The target was a PDZ domain from human Disks large homolog 1, a scaffolding protein. The site spanned a groove between a strand and a helix, the neighbouring strand surface and several loops.

Target sequence: EITLERGNSGLGFSIAGGTDNPHIGDDSSIFITKIITGGAAAQDGRLRVNDCILRVNEVDVRDVTHSKAVEALKEAGSIVRLYVKRR

Starting antibody Fv: VH: QVQLVQSGAEVKKPGSSVKVSCKASGYTFTFYIMSWVRQAPGQGLEWIGGIATDLGITNYNAKFQGRVTITVDKSTTTAYMELSSLRSEDTAVYFCAREDNTFEGLAMDVWGQGTTVTVSS VL: DIQMTQSPSSLSASVGDRVTITCKASQSIILHLAWYQQKPGKAPKFLIYAASKRGSGVPDRFSGSGSGTDFTLTISSLQPEDFATYFCQQFLDDPLTFGQGTKLEIK

Predicted complex (target, then binder):
Amino acid sequence: EITLERGNSGLGFSIAGGTDNPHIGDDSSIFITKIITGGAAAQDGRLRVNDCILRVNEVDVRDVTHSKAVEALKEAGSIVRLYVKRR
Amino acid sequence: QVQLVQSGAEVKKPGSSVKVSCKASGYTFTFYIMSWVRQAPGQGLEWIGGIATDLGITNYNAKFQGRVTITVDKSTTTAYMELSSLRSEDTAVYFCAREDNTFEGLAMDVWGQGTTVTVSS
Amino acid sequence: DIQMTQSPSSLSASVGDRVTITCKASQSIILHLAWYQQKPGKAPKFLIYAASKRGSGVPDRFSGSGSGTDFTLTISSLQPEDFATYFCQQFLDDPLTFGQGTKLEIK
């Protein structure tokens, strides 16, 4: 579990994947594609490229569309709890 | 209205430095990364670097490392790019651009009007 | 560094034509590609993010597609105001890099 706080030039990461955008080997997971220098995720230091996001706060994103995952992240508020799995 | 307004054109001699300003308005300055991009006459776009405006953390294209300094003044919501040891090939239009750091994709969604820097003897 | 290569370098077309510009990345950039329009003497104007999503106020005739390494920008019915140079730009890895540009001239 990783807790991030907005306001440091955003959360500072990008994602890909989703049930409508499988990427690696038809894997539909939501995963981190970039950690942005100076953003909250970079400053925290625990998140890595290719980590899979399983849950955002109370929202399960294991088996959702890409846009649903983006919506969950955007609506998460100022304190965002990410449950991630390293591949 | 989101707006980036840059300082005026500069004529410089080789070996000198130039500092270009970019005044941001109409949005929360510290929520976005500010990038600098240049375009030599008749050429394409080249990324110089960027700055995370809340903490002042910079990221430079290695081509410019050692010659470029990007800074911000949060109280005036202004970003600065200083390029030193100027050469004639540094003649270009220099743009500031705001990076939108959404989760699904990043883009430079707002650009300044550009600042022409001419380096000549 | 990720190299972005556009083709063609220039083209001429008539009002009403369908125009396709391609952009190829030297390695996968997933969907992290933007397109910009630039008219002479002006700053670039943002058109497309995430390979296919139009920015606010961008006309429906502009569409983007592709993923991985191969991307296209399509203008479905060319208008007189569309003559410009178009740039793709990857946003996956630093340094951020742009394609060399495609100059679109209207006959």

Residues are numbered sequentially along each chain, not by an antibody scheme, and antibody residues are marked heavy or light. Every structure and binding outcome described here was predicted by computation, and none was measured.

## Trial 1: heavy 33 and 55

The first trial made heavy I33Y + L55N. Heavy Ile33 had only grazed target Ser9, Ile36 and Thr37, while heavy Leu55 lay against target Gln43. The pair outperformed the start in silico and became the running best. The tyrosine rested on target Ser9 and Ile36 and hydrogen-bonded to the Gly39 backbone, and the asparagine bonded to the backbone of target Gly38. Glycine leaves its backbone accessible, which probably suited these polar groups, though neither mutation was tested alone.

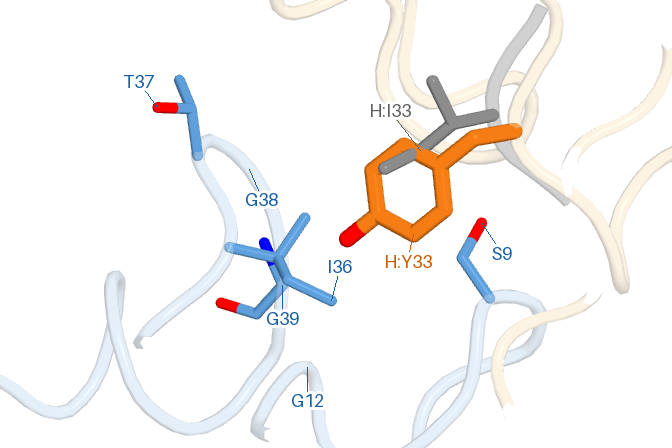
Heavy I33Y, with the old side chain gray, the new one orange, and target residues including Ser9, Ile36 and Gly39 blue. Dashes in these pictures mark polar contacts in a single prediction; a bond that most other predictions lack is treated as absent in the text.

## Trial 2: heavy 33 and 103, light 32

Next came heavy Y33V + heavy F103E + light H32T. Heavy Tyr33 had held the loop contacts just described, and light His32 had bonded to target Thr33. Heavy Phe103 had sat in the groove among target Leu11, Phe13, Ile15, Leu73 and Lys74. The combination was predicted to be very harmful and was dropped. No reliable pose emerged. Burying a charge in a nonpolar groove was one plausible cause, but all three mutations removed contacting side chains.

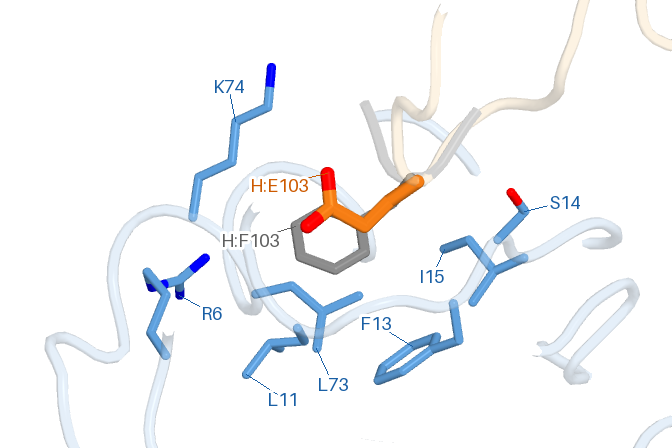
Heavy F103E with target residues including Leu11, Phe13, Ile15 and Leu73.

## Trial 3: light 91

Light F91D replaced a residue whose backbone hydrogen-bonded to target Lys34. The modelled interaction got slightly stronger, and the mutation was kept. The backbone bond remained, while heavy Ile57 gained contact with target Gln43 and heavy Phe103 with target Val70. A negative charge near the lysine may have helped, although no salt bridge appeared at light Asp91 in this model.

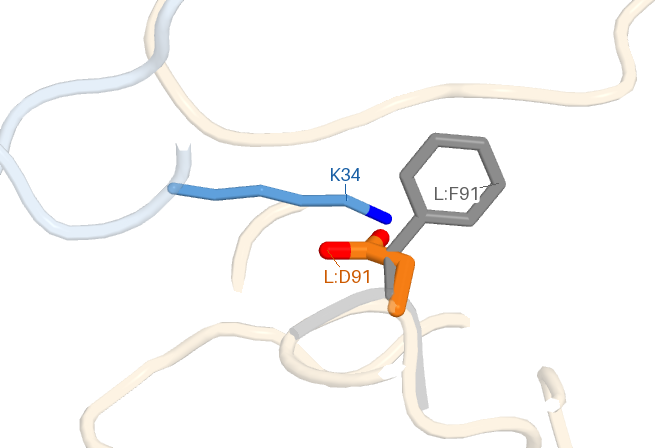
Light F91D beside target Lys34.

## Trial 4: heavy 52

Heavy A52P changed an alanine lying against target Gly38. It was predicted to be harmless but brought no gain, so alanine stayed. Proline kept that contact, probably because it is also compact. Elsewhere, light Asp94 gained a bond to target Thr37, while the heavy CDR3 loop lost contacts with target Phe13, Ile36 and Val70.

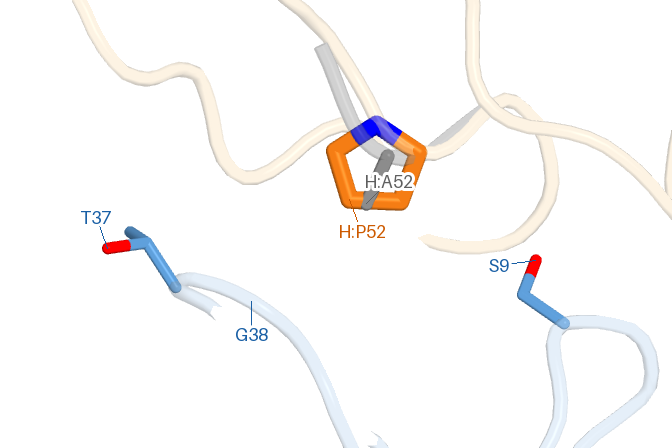
Heavy A52P with target Ser9, Thr37 and Gly38.

## Trial 5: heavy 58 and 106

In heavy T58Y + L106I, the original threonine had skimmed target Thr37 and the leucine had rested on target Ile36. This variant underperformed the running best in silico and was set aside. The tyrosine remained peripheral, the isoleucine made only faint contact with target Lys34 and Ile36, and contacts around target Ser9 rearranged. Branching closer to the backbone may have spoiled the fit at heavy 106, but that mutation was not isolated.

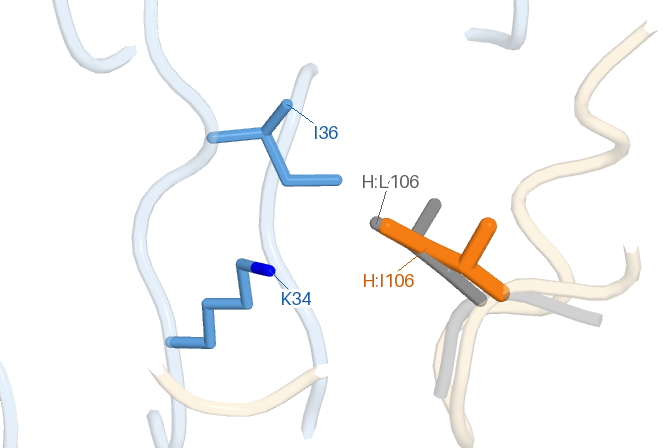
Heavy L106I near target Lys34 and Ile36.

## Trial 6: heavy 30 and 105, light 32

This trial combined heavy T30Y + heavy G105S + light H32Q. Heavy Thr30 had contacted target Asn8 and Ser9, heavy Gly105 had brushed target Ser14, and light His32 had bonded to target Thr33. The set was expected to reduce affinity sharply and was not kept. Without a dependable pose, contacts could not explain the result. One possibility was that the heavy CDR3 loop needed glycine's flexibility or small size.

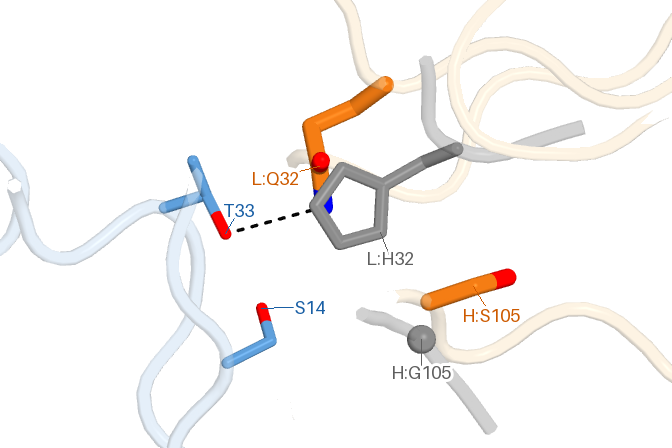
Light H32Q and heavy G105S with target Ser14 and Thr33.

## Trial 7: heavy 31

Heavy F31S removed a ring that leaned on target Asn8. Predicted binding was essentially unchanged, and the running best stood. Serine scarcely reached target Asn8 and Ser9, but heavy Thr30 gained a hydrogen bond to that asparagine. Either the ring contributed little against this polar loop, or the new bond made up for it.

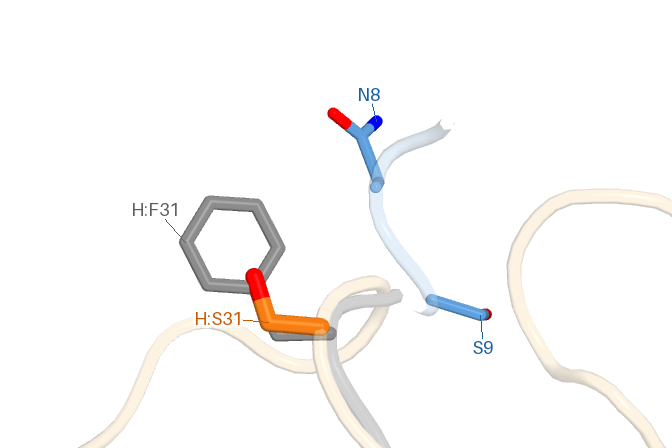
Heavy F31S beside target Asn8 and Ser9.

## Trial 8: heavy 101, light 31 and 96

The mutations were heavy N101Q + light L31H + light L96Y. Heavy Asn101 had bonded to the backbone of target Phe13 and touched Ile36. Light Leu31 and Leu96 had only grazed target Asn21 and Lys34, respectively. Together the three were predicted to boost binding greatly, and all were carried forward.

Target Lys34 now had a hydrogen bond with heavy Gln101, packing from light Tyr96 and His32, and a salt bridge with light Asp91. Light His31 met target Ala16, and the heavy Thr102 backbone bonded to target Ser14, although bonds to target Ser9 were lost. The gain probably came from enclosing the lysine, with polar partners for its charged tip and rings against its long side chain. No single mutation could be credited.

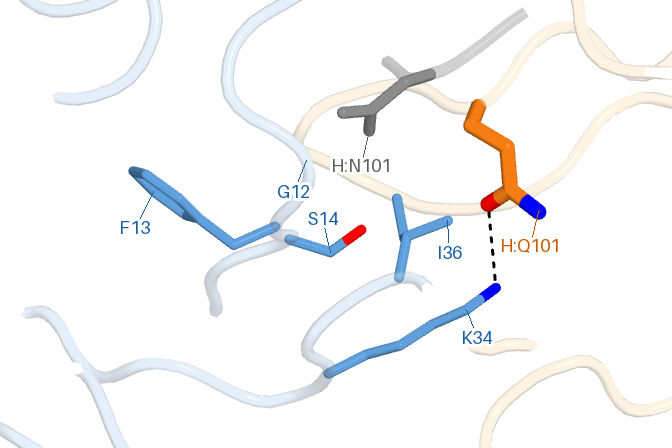
Heavy N101Q with target residues including Phe13, Lys34 and Ile36.

## Trial 9: heavy 54, light 32

Before heavy D54S + light H32Q, the aspartate had hardly met target Asn8 and Ser9, while the histidine had bonded to target Thr33 and lain against both it and Lys34. The modelled interaction got slightly weaker, so neither was adopted. The serine stayed marginal. The glutamine bonded to target Ser14 and Thr33 but no longer covered Lys34, and heavy-chain contacts with target Ser14 and Gln43 disappeared. The added hydrogen bond perhaps did not repay these losses.

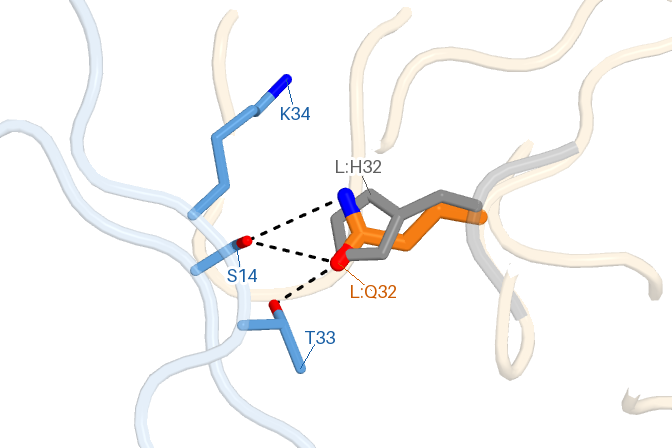
Light H32Q with target Ser14, Thr33 and Lys34.

## Trial 10: heavy 57, 101 and 103

Heavy I57E + Q101S + F103D altered separate patches. The isoleucine had covered target Gly38 and Gln43, the glutamine had engaged target Lys34 and Ile36, and the phenylalanine had occupied the groove. The variant underperformed by a wide margin in silico and was discarded. It gave no trustworthy pose. Acids at two packing positions and a shorter partner for the lysine could each have contributed.

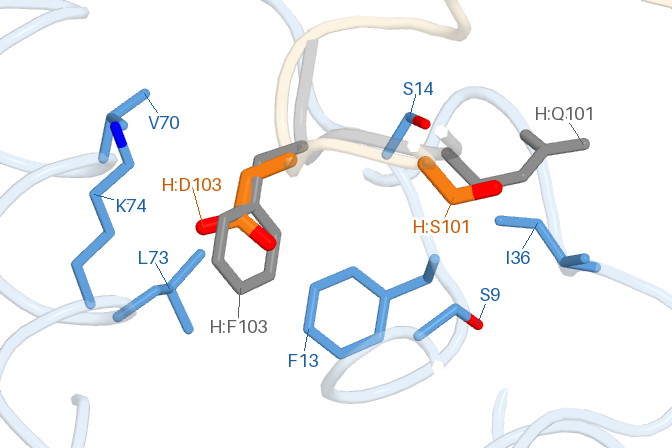
Heavy F103D and Q101S with target residues including Phe13, Ile36, Val70 and Leu73.

## Trial 11: heavy 104

Heavy E104V replaced a glutamate that hydrogen-bonded to target His66 and lay along it and Val70. This mutation alone was predicted to diminish binding severely, and glutamate stayed. Valine touched target Ile15 and His66 but could not supply the side-chain bond. Farther away, heavy Tyr33 lost its packing on target Ser9 and Ile36 as new backbone bonds formed nearby. The long polar side chain probably helped position the antibody as a whole.

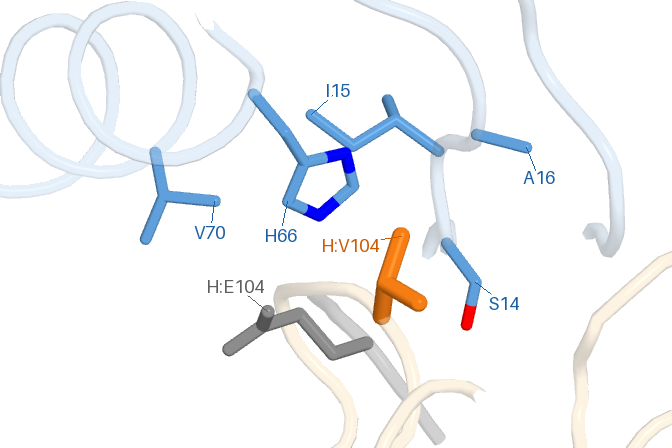
Heavy E104V with target residues including Ile15, His66 and Val70.

## Trial 12: heavy 103

Heavy F103V shrank the side chain contacting target Leu11, Phe13, Leu73 and Lys74. The variant performed about as well in silico as the running best, which was retained. Valine gave up those contacts and touched target Val70, but preserved the backbone-to-backbone bond with target Ile15. That bond and a nonpolar side chain apparently mattered more than the ring itself.

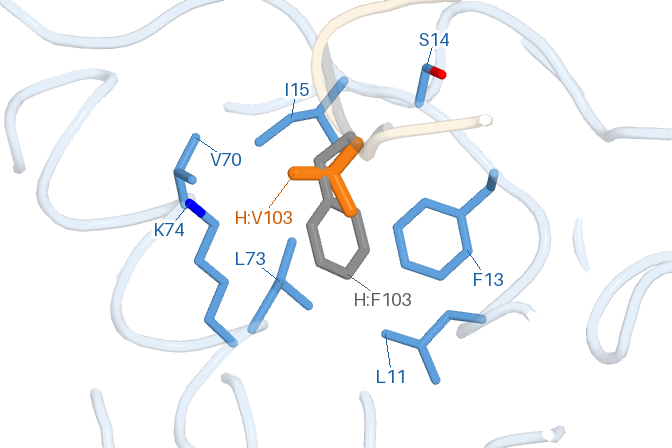
Heavy F103V with target residues including Phe13, Ile15, Val70 and Leu73.

## Trial 13: heavy 54 and 104

Heavy D54Q + E104Q exchanged two acids for amides. Heavy Asp54 had skimmed target Asn8 and Ser9, and heavy Glu104 had engaged target His66 and Val70. Affinity was expected to stay about level, and the pair was not adopted. Heavy Gln104 kept the packing and the histidine bond, suggesting that charge was dispensable there. Heavy Gln54 bonded to the target Asn8 backbone, while contacts with target Gly39 and Gln43 were lost, so opposing effects may also have cancelled.

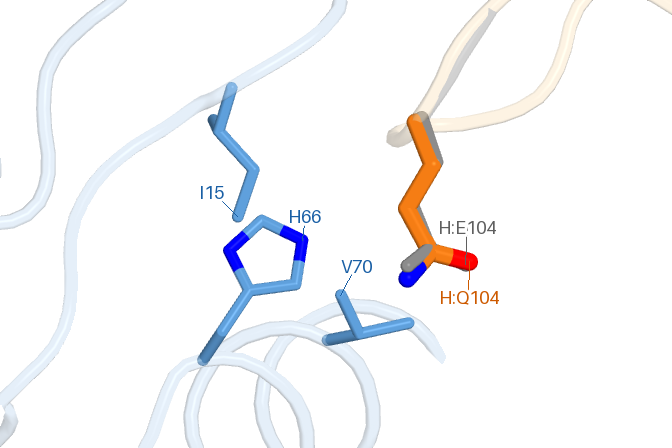
Heavy E104Q with target Ile15, His66 and Val70.

## Trial 14: heavy 30, 102 and 104

The next set was heavy T30A + T102Q + E104Q. Heavy Thr30 had brushed target Asn8 and Ser9, the heavy Thr102 backbone had bonded to target Ser14, and heavy Glu104 had held target His66. These mutations were predicted to be harmful and were left out. The first two positions kept their contacts, but this time heavy Gln104 touched only target Val70, and heavy Ile57 lost target Gln43. Losing the histidine bond was a likely cause, consistent with trial 11, though which mutation prompted it was unclear.

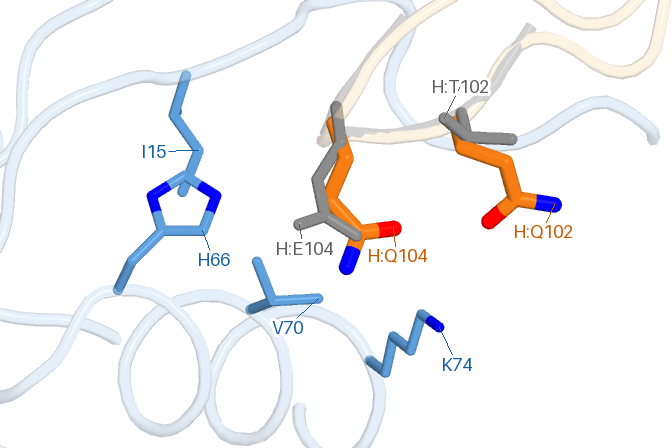
Heavy E104Q and T102Q with target Ile15, His66, Val70 and Lys74.

## Trial 15: heavy 30

Heavy T30H changed a threonine at the fringe of target Asn8 and Ser9. It was predicted to be harmless, without benefit, and was not carried forward. Histidine remained just as peripheral, which probably explained the indifference.

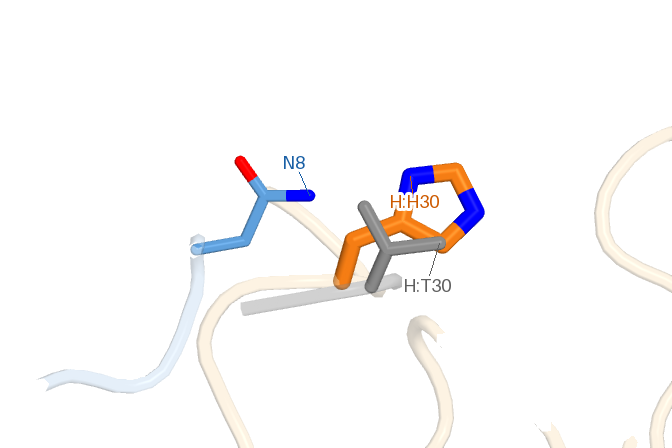
Heavy T30H near target Asn8.

## Trial 16: heavy 52 and 57, light 94

In heavy A52Y + heavy I57T + light D94H, the alanine and isoleucine had both rested on target Gly38, the latter also on Gln43, and the aspartate had grazed target Thr37. The modelled interaction got much weaker, leaving the running best in place. No pose was reliable enough to interpret. Tyrosine may have been too bulky where alanine and proline had fitted, though the other mutations could have contributed.

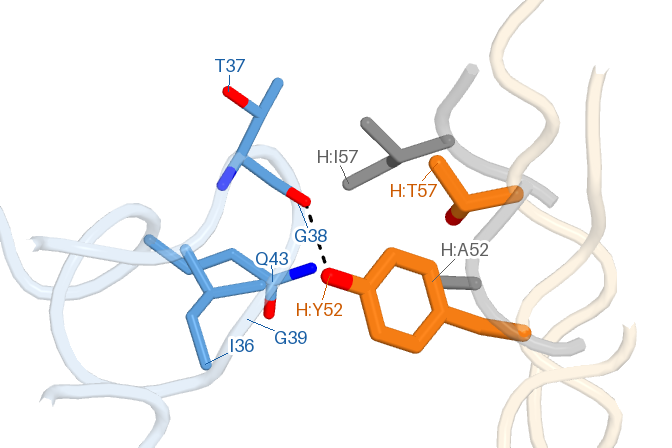
Heavy A52Y and I57T with target residues including Thr37, Gly38 and Gln43.

## Trial 17: heavy 57

Heavy I57S shortened the side chain lying across target Gly38 and Gln43. It was expected to reduce affinity, so isoleucine remained. Serine made only a glancing contact with target Gly38, and new bonds elsewhere to target Ser9 and Thr37 did not compensate. Nonpolar bulk seemed useful here, in keeping with the combinations containing heavy I57E and I57T.

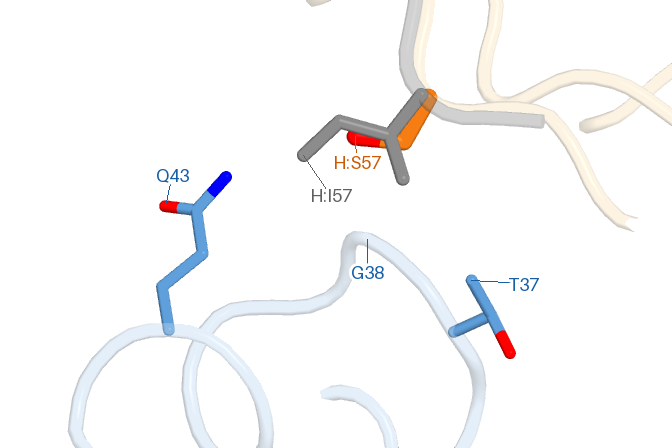
Heavy I57S with target Thr37, Gly38 and Gln43.

## The overall best

The design from trial 8 was the overall best, carrying heavy I33Y + L55N + N101Q and light L31H + F91D + L96Y. It far outperformed the start in silico, although confidence in its predicted interface was only moderate.

Final sequence: VH: QVQLVQSGAEVKKPGSSVKVSCKASGYTFTFYYMSWVRQAPGQGLEWIGGIATDNGITNYNAKFQGRVTITVDKSTTTAYMELSSLRSEDTAVYFCAREDQTFEGLAMDVWGQGTTVTVSS VL: DIQMTQSPSSLSASVGDRVTITCKASQSIIHHLAWYQQKPGKAPKFLIYAASKRGSGVPDRFSGSGSGTDFTLTISSLQPEDFATYFCQQDLDDPYTFGQGTKLEIK

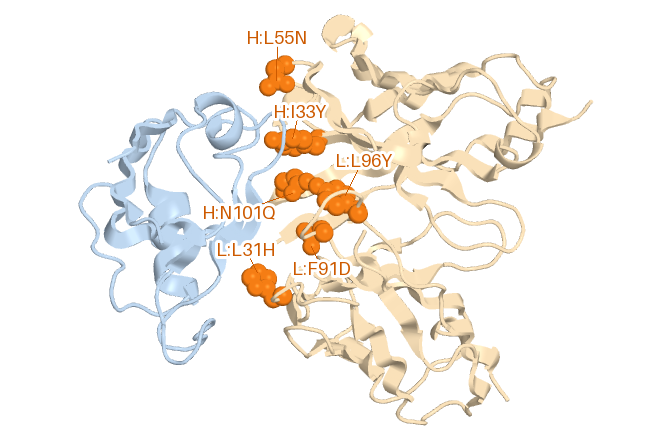
The whole final complex, with the target pale blue, the binder pale orange and side chains that differ from the start as orange spheres.

## What the target wanted

The predictions favored surrounding target Lys34 with an acid at light 91, a long amide at heavy 101 and rings at light 32 and 96. Along the target loop from Ile36 to Gly39, they favored tyrosine at heavy 33 and asparagine at heavy 55 for hydrogen bonds to the backbone, a compact residue at heavy 52, nonpolar bulk at heavy 57 and leucine at heavy 106. Many of these preferences were inferred from combined mutations.

In the groove, the models favored a nonpolar residue at heavy 103, either phenylalanine or valine, with its backbone paired to target Ile15. Beside it, they favored a long polar side chain at heavy 104 that kept its hydrogen bond to target His66. Heavy 30 and 31 each tolerated the single mutation tried there.

The clearest changes to avoid were valine at heavy 104 and serine at heavy 57, each predicted to be harmful alone. Acids at heavy 103, a large ring at heavy 52 and replacement of heavy Gly105 also looked risky, but were tested only alongside other mutations.